The target is a bacterial TIGR00299 family protein.

Target sequence: MGKETVTILETSLDDLNPLFFENLFARLFQAGALDVTLTPLLMKKQRPGYKLTVLAKKEKTNNLIRTIFAETTTFGIRIREEKRIVLERRIRKIKTRYGEIRCKVGYYQEEVMSISPEYEDCKNTAAKLKIPLKVIYEEVKVIGAGKL

Starting minibinder sequence: QEVKKVIKFVRRYSDGEALVVYMYLDENGNVLPIEAHPDDDYYYDDDDYEYYEMEGDSEESLREFLRFVFRIMREHEERRRRQ

Computed backbone of the complex, before any changes:
């Protein structure tokens, strides 16, 4: 579990053709964006617009700023820093009724807070045993509720 | 507006990681925020998700995935205008 500082990059897009959103998102993830959010806005004179919000680590911020200016019509980007707490993630093999499944286990101050099974292990197990994938996910969720 | 429907789009990489896009809709079909982020946690929830999944690691597959996401967005916006 670590505290980290992230950067929020925000701008309003009022003239960007929506057909360009595909390219914009692709470029932002290629530039290292952690999250990208597009929020519809109702602007003056009933023009449709969007707020673009990009979450970034500090070392990726300059590259993302360049990408936003290059791929949108905006003349300005608002920048703020935020602290966030993310769970410490560890991979653990969890014994289930269906076999061992690798799971991403999230910790806060050494306490298990979440368990997420690895998709590939669940997919392979479901195929091998001919059961629905969701049955394996539900089993892992029950084991996680017991906090291992 | 209050969220009444969620559409989940998943692009699965060969290593099991994913790019996930959530599209939120209100009761009138207006598209609210669209959120996209890497997500290494896959969970199916029966209650409120319309669900789509694609596989691929290449830049072309990423663009096909995003093209699909934004086509769905435009289709919802068109249906709303015609109500």
């Amino acid at each position: 579990m670590g505290k980290e500082t992230v950067t929020i990059l925000e701008t309003s897009l009022d003239d960007l053709n929506p057909l360009f959103f595909e390219n914009l998102f692709a470029r932002l993830f290629q530039a290292g964006a952690l999250d990208v959010t597009l929020t519809p806005l109702l602007m003056k004179k009933q023009r449709p617009g969007y707020k673009l919000t990009v979450l970034a680590k500090k070392e990726k911020t300059n590259n993302l700023i360049r990408t936003i200016f290059a791929e949108t019509t905006t003349f300005g980007i608002r920048i703020r820093e935020e602290k966030r707490i993310v769970l410490e993630r560890r991979i653990r093999k969890i014994k289930t009724r269906y076999g061992e499944i690798r799971c991403k286990v999230g910790y806060y101050q050494e306490e298990v807070m979440s368990i997420s099974p690895e998709y590939e292990d669940c997919k392979n197990t479901a195929a091998k045993l001919k059961i629905p994938l969701k049955v394996i996910y539900e089993e892992v969720k029950v084991i996680g509720a017991g906090k291992l | 507006q209050e969220v009444k429907k969620v559409i989940k789009f998943v692009r699965r990489y060969s290593d099991g990681e994913a790019l996930v896009v959530y599209m939120y809709l209100d009761e009138n079909g207006n598209v609210l925020p669209i959120e996209a982020h890497p997500d290494d946690d896959y969970y199916y929830d029966d209650d409120d998700y319309e669900y789509y999944e694609m596989e691929g690691d290449s830049e072309e597959s990423l663009r096909e995935f995003l093209r699909f996401v934004f086509r769905i967005m435009r289709e919802h916006e068109e249906r709303r205008r015609r109500q």

All structures and binding effects described here are computed predictions, and none has been measured.

The first variant introduces E59N, F70W and M73F into the binder's helix. E59 hydrogen-bonds to target Q30, F70 rests against target F21, E22 and F25, and M73 lies on target F21. Together, the mutations are predicted to weaken binding greatly. No reliable bound arrangement emerges, so the new contacts are unknown. Two enlarged side chains may crowd the surface around target F21, but the mutations cannot be judged separately. The starting design remains the template, the best design so far, on which each variant is built.

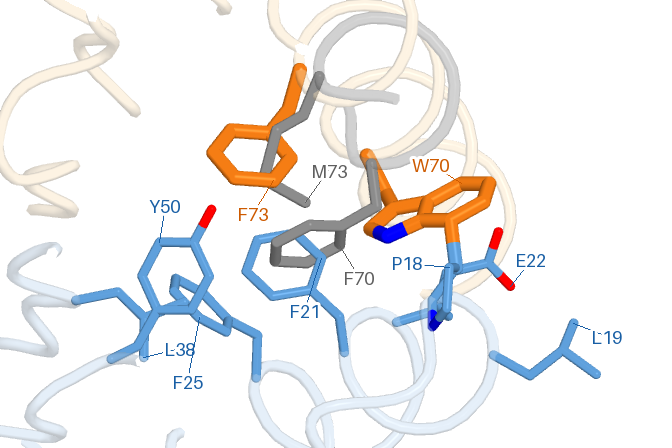
F70W and M73F near target F21, E22 and F25, with old side chains in gray, new ones in orange and target residues in blue. Each close-up shows one of several predicted models, with close polar atoms joined by dashes; the text counts only contacts that most of the models share.

The next variant combines V31I, H37Y and E59D. Binder V31, in a loop, grazes target P40, while H37, in the third strand, lies against target D35, and E59 hydrogen-bonds to target Q30. With these mutations, predicted binding comes out weaker than for the template, which is kept. The binder again cannot be placed with certainty, so no contact explains the loss.

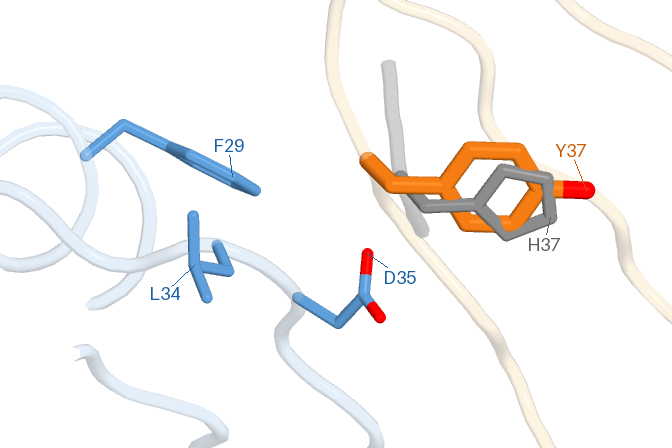
H37Y with target F29, L34 and D35.

H37F alone replaces the imidazole beside target D35 with a phenyl ring. Modelled binding after this mutation remains comparable, and the template is unchanged. Phenylalanine sits against D35 as histidine did, and neighboring binder P38 now leans on target F29. The polar atoms of histidine therefore seem dispensable here.

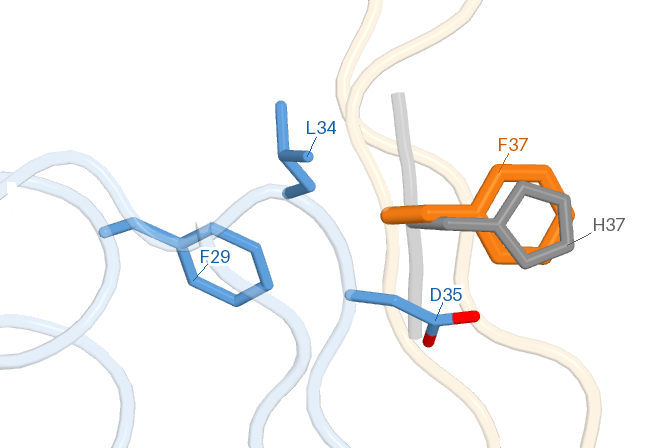
H37F beside target D35, with F29 and L34.

P38V alters the next position in the strand, where proline only brushes target F29 and L34. Taken on its own, the mutation appears to favor binding in the prediction. Valine settles against F29, and its backbone hydrogen-bonds to that of target L34. Proline has no amide hydrogen to donate, so replacing it probably extends the pairing between binder and target strands while adding a hydrophobic contact. Farther away, binder D41 gains salt bridges to target R89 and K104, while binder E17 loses its bridge to K104. This variant becomes the template.

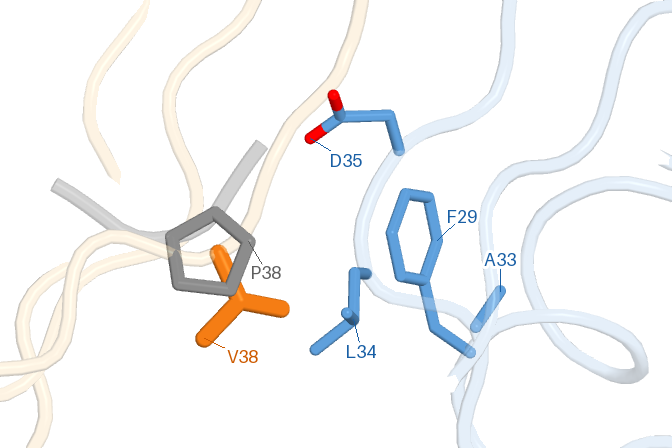
P38V with target F29, A33, L34 and D35.

I34M, V38M and R67Y follow. In the binder's strand, I34 pairs with the backbone of target L38, and V38 pairs with target L34 and touches F29. In the helix, R67 forms a salt bridge with target E22. Compared with the template, the combination produces much looser predicted binding and is discarded. Both methionines preserve the backbone bonds, and M38 still reaches F29, but Y67 scarcely meets E22. The contacts do not readily explain so large a loss. One possibility is that flexible methionines support the strand less well than beta-branched residues do.

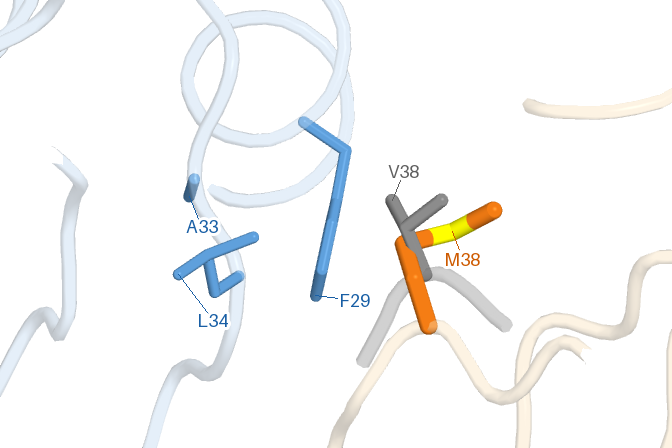
V38M with target F29, A33 and L34.

P33E, I34V and E35R change consecutive positions of the binder's strand. P33 skims target residues T37 to P40, I34 pairs with target L38, and E35 lies against target T37. These mutations are predicted to strengthen binding. E33 now rests on T37, V34 keeps the backbone bond, and R35 forms a salt bridge with target D35. Removing a proline from the strand and placing a positive charge near an aspartate could both help, although neither is tested alone. All three mutations are carried forward.

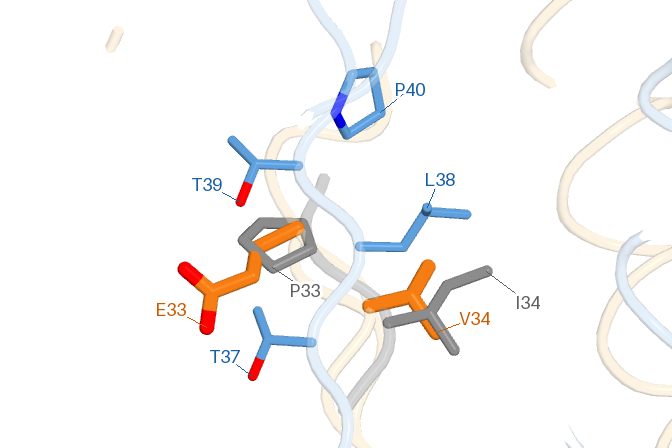
P33E and I34V along target T37, L38, T39 and P40.

The next variant carries D46E, L66M and R79A. Binder D46 and R79 make no lasting contact, whereas L66 sits against E22, F25 and A26 on a target helix. With these mutations, computed binding comes out about equal to that of the template, which stays. M66 keeps the contacts of leucine and also reaches target F29, suggesting that another hydrophobic side chain can serve here. E46 gains a salt bridge to target K134 but approaches the like-charged E138, effects that may cancel. A79 stays clear of the target.

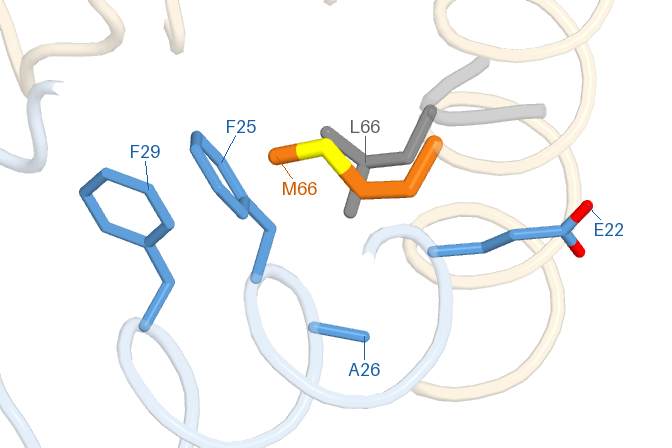
L66M against target E22, F25, A26 and F29.

E33P, R35Q and A36Y all fall in the binder's strand. E33 touches target T37, and R35 pairs with the charge of target D35. A36 fits against target F25 and F29 while its backbone bonds to target V36. Predicted binding after these mutations deteriorates sharply, and the template is retained. No dependable complex is obtained. Since proline occupied position 33 in earlier well-defined complexes, a likelier cause is a tyrosine too large for the space beside the two phenylalanines, though this is not isolated.

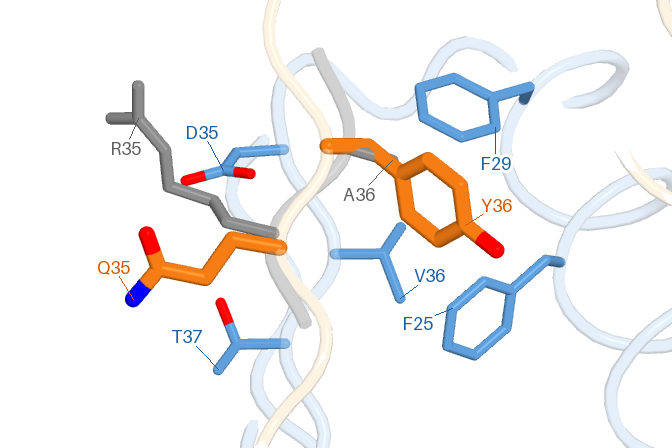
A36Y and R35Q with target F25, F29, D35, V36 and T37.

R63Y changes a binder helix residue that hydrogen-bonds to target N23, touches A26 and lies near the like-charged R27. Taken on its own, it appears to be binding-neutral in the model and is not adopted. Tyrosine keeps the hydrogen bond and lies against both N23 and A26. Either side chain evidently can supply these contacts, and relieving the charge repulsion seems to gain little.

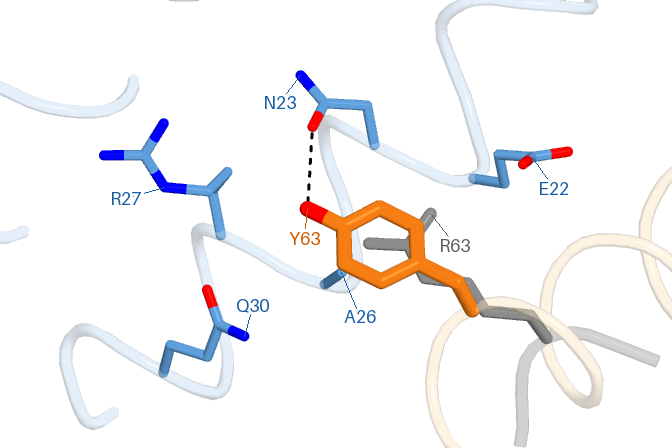
R63Y with target N23, A26 and R27.

A36I, H37L and R67E come next. Binder A36 faces target F25 and F29, H37 lies on target D35, and R67 forms its salt bridge with target E22. Relative to the template, this set produces far looser predicted binding and is dropped. I36 and L37 keep their predecessors' contacts, but the backbone bond between binder V38 and target L34 disappears, and E67 brings a negative charge up to E22. Repulsion and a strand displaced by the bulkier isoleucine are both plausible causes.

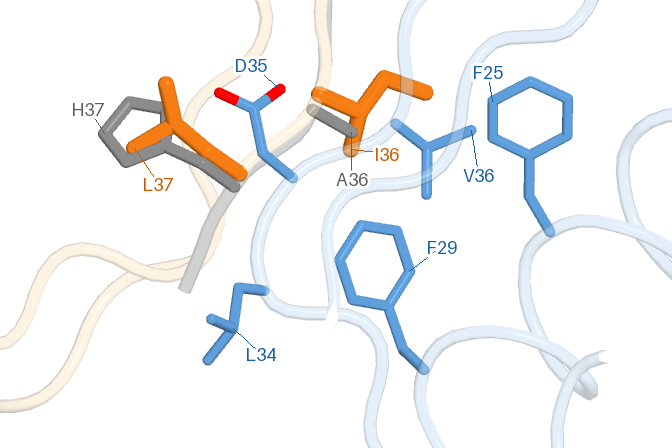
A36I and H37L with target F25, F29, L34, D35 and V36.

V34T puts a hydroxyl in place of a methyl group on the binder residue that pairs with target L38. The mutation is predicted to leave binding as it is, and the template keeps valine. Threonine makes the same backbone bond. It shares valine's branched shape, and because the contact runs through the main chain, the added polarity probably matters little.

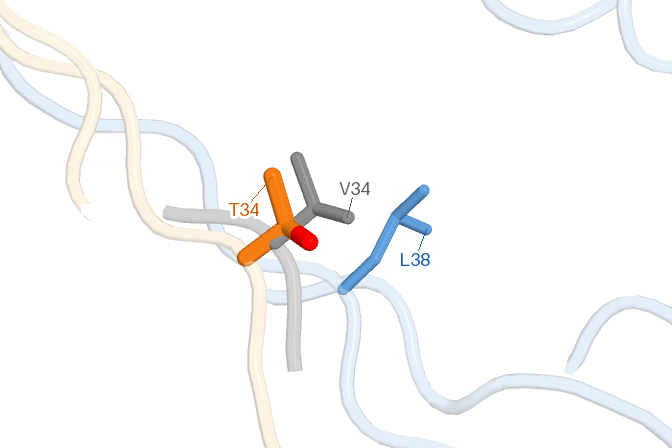
V34T beside target L38.

S14G, A36V and D41E are then combined. Binder S14 only grazes target E120, and A36 faces target F25 and F29. Binder D41 lies among target R89, K104 and S116, with a salt bridge to R89. With these mutations, modelled binding comes out level with the template, so none is kept. G14 makes no stable contact, and E41 retains the bridge and a hydrogen bond to S116. V36 preserves both aromatic contacts and the bond to the target backbone, suggesting room for slightly more than alanine.

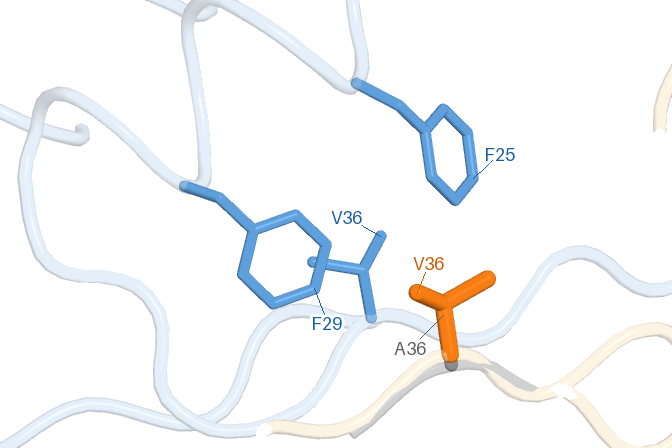
A36V with target F25, F29 and V36.

R35T shortens the binder side chain that forms a salt bridge with target D35. Predicted binding after this mutation remains comparable, and the template stands. Threonine loses the bridge and only brushes target V36 and T37. The ion pair thus seems to contribute little, unless threonine's preference for strands compensates. The earlier gain from P33E, I34V and E35R is therefore hard to attribute to this bridge alone.

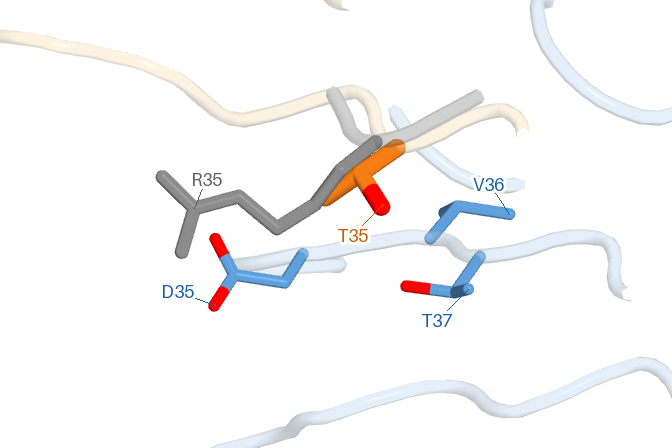
R35T with target D35, V36 and T37.

The next variant contains D15N, D41Y and E77L. Binder D15 is in marginal contact with target E118, D41 engages target R89, K104 and S116, and E77 has no persistent partner. Taken together, the mutations appear binding-neutral in the prediction and are not retained. N15 and L77 stay off the target. Y41 gives up the R89 bridge, rests on target I91 and bonds through its backbone to K104, while binder D39 gains a salt bridge to K104. The loop seems able to trade one set of contacts for another.

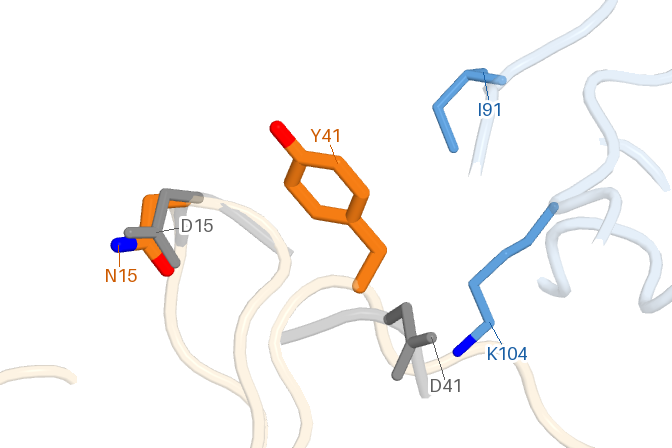
D41Y and D15N with target I91 and K104, the old binder laid onto the new pose.

E33Q, D40P and Y44Q span the binder's strand and the loop after it. E33 rests on target T37, D40 forms a salt bridge with target R89 and a backbone bond to K104, and Y44 lies against target Y137. Compared with the template, these mutations produce tighter predicted binding. Q33 keeps the T37 contact and adds a hydrogen bond to target T39, and Q44 lies on target Y119. P40 hardly touches R89, but binder D39 now bridges R89 and K104, and the backbone of binder D41 bonds to K104. Proline may hold the loop in a favorable shape, though the credit cannot be divided. This variant becomes the template.

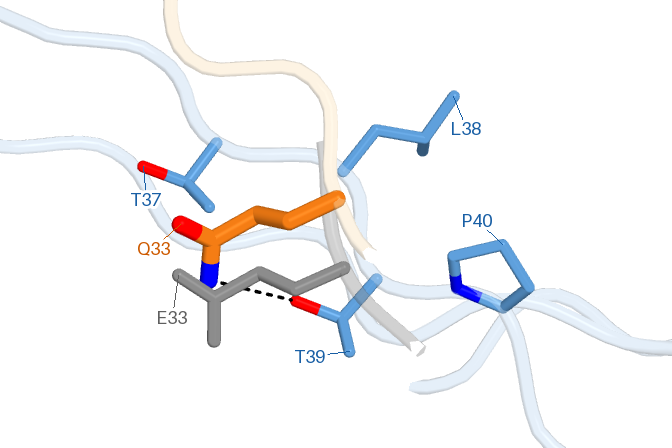
E33Q along target T37, L38, T39 and P40.

Q44E, L66F and R67L act on the binder's loop and helix. Q44 touches target Y119, L66 sits on target E22, F25 and A26, and R67 pairs with E22. These mutations are predicted to leave binding essentially unchanged, and the template holds. E44 adds a backbone bond to Y119 but nears the like-charged target E118. F66 extends to target F29, as methionine did. L67 stays against E22 without a salt bridge, which suggests that the bridge is dispensable or that gains elsewhere offset its loss.

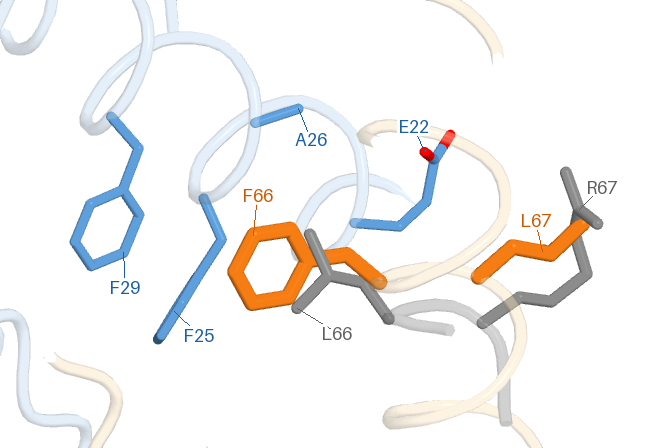
L66F and R67L against target E22, F25, A26 and F29.

E59K, R63K and L66N lie along one face of the binder's helix. In this template, E59 forms a salt bridge with target R27, R63 contacts target N23 and A26, and L66 covers target E22, F25 and A26. With these mutations, predicted binding comes out much weaker than for the template, and the variant is set aside. K59 loses the bridge and only skims target Q30, K63 has no stable partner, and N66 touches E22 alone. Because leucine, methionine and phenylalanine all serve at position 66, a short polar residue facing this hydrophobic patch is a likely contributor, alongside the lost contacts of the other two positions.

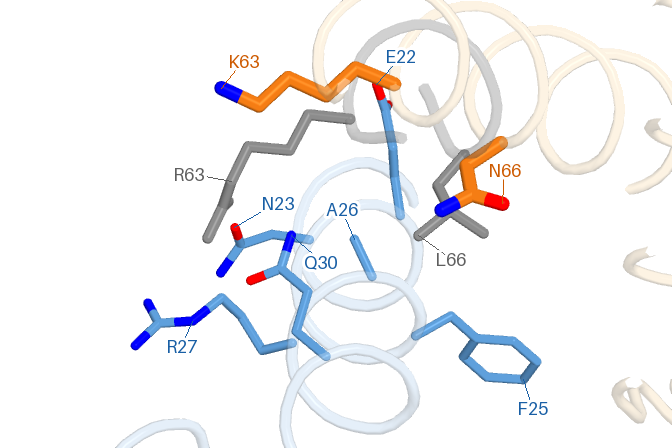
L66N and R63K with target E22, N23, F25, A26, R27 and Q30.

The best design overall carries P33Q, I34V, E35R, P38V, D40P and Y44Q. It has a confidently modelled interface and is predicted to bind far better than the starting design.

Final sequence: QEVKKVIKFVRRYSDGEALVVYMYLDENGNVLQVRAHVDPDYYQDDDDYEYYEMEGDSEESLREFLRFVFRIMREHEERRRRQ

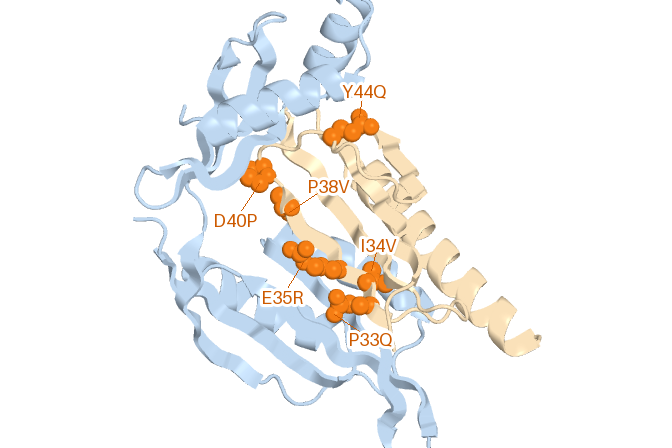
The final complex, with the target in pale blue, the binder in pale orange and side chains that differ from the start as orange spheres.

The predictions favor a binder strand whose positions 34, 36 and 38 pair with the backbone of target L38, V36 and L34. Valine in place of proline at 38 is the only gain traced to a single mutation. Position 34 accepts valine or threonine, and position 36, facing target F25 and F29, suits alanine or valine. Binder positions 35 and 37 are more permissive, and the best design has glutamine at 33, hydrogen-bonded to target T39.

On the binder's helix, the predictions favor a sizeable hydrophobic residue at 66 over target F25 and A26, with F70 retained against F21 and F25. Arginine or tyrosine at 63 can reach target N23, and every variant that replaces E59 fares worse, though always with other mutations present. In and just before the loop, the favored arrangement has binder D39 bridging target R89 and K104, proline at 40, and Y43 and Q44 lying along target S116 to Y119.

The changes to avoid are inferred from combined mutations and are less certain. They include isoleucine or tyrosine at binder position 36, methionines at 34 and 38, larger aromatics at 70 and 73, a short polar residue at 66, and a negative charge at 67 opposite target E22.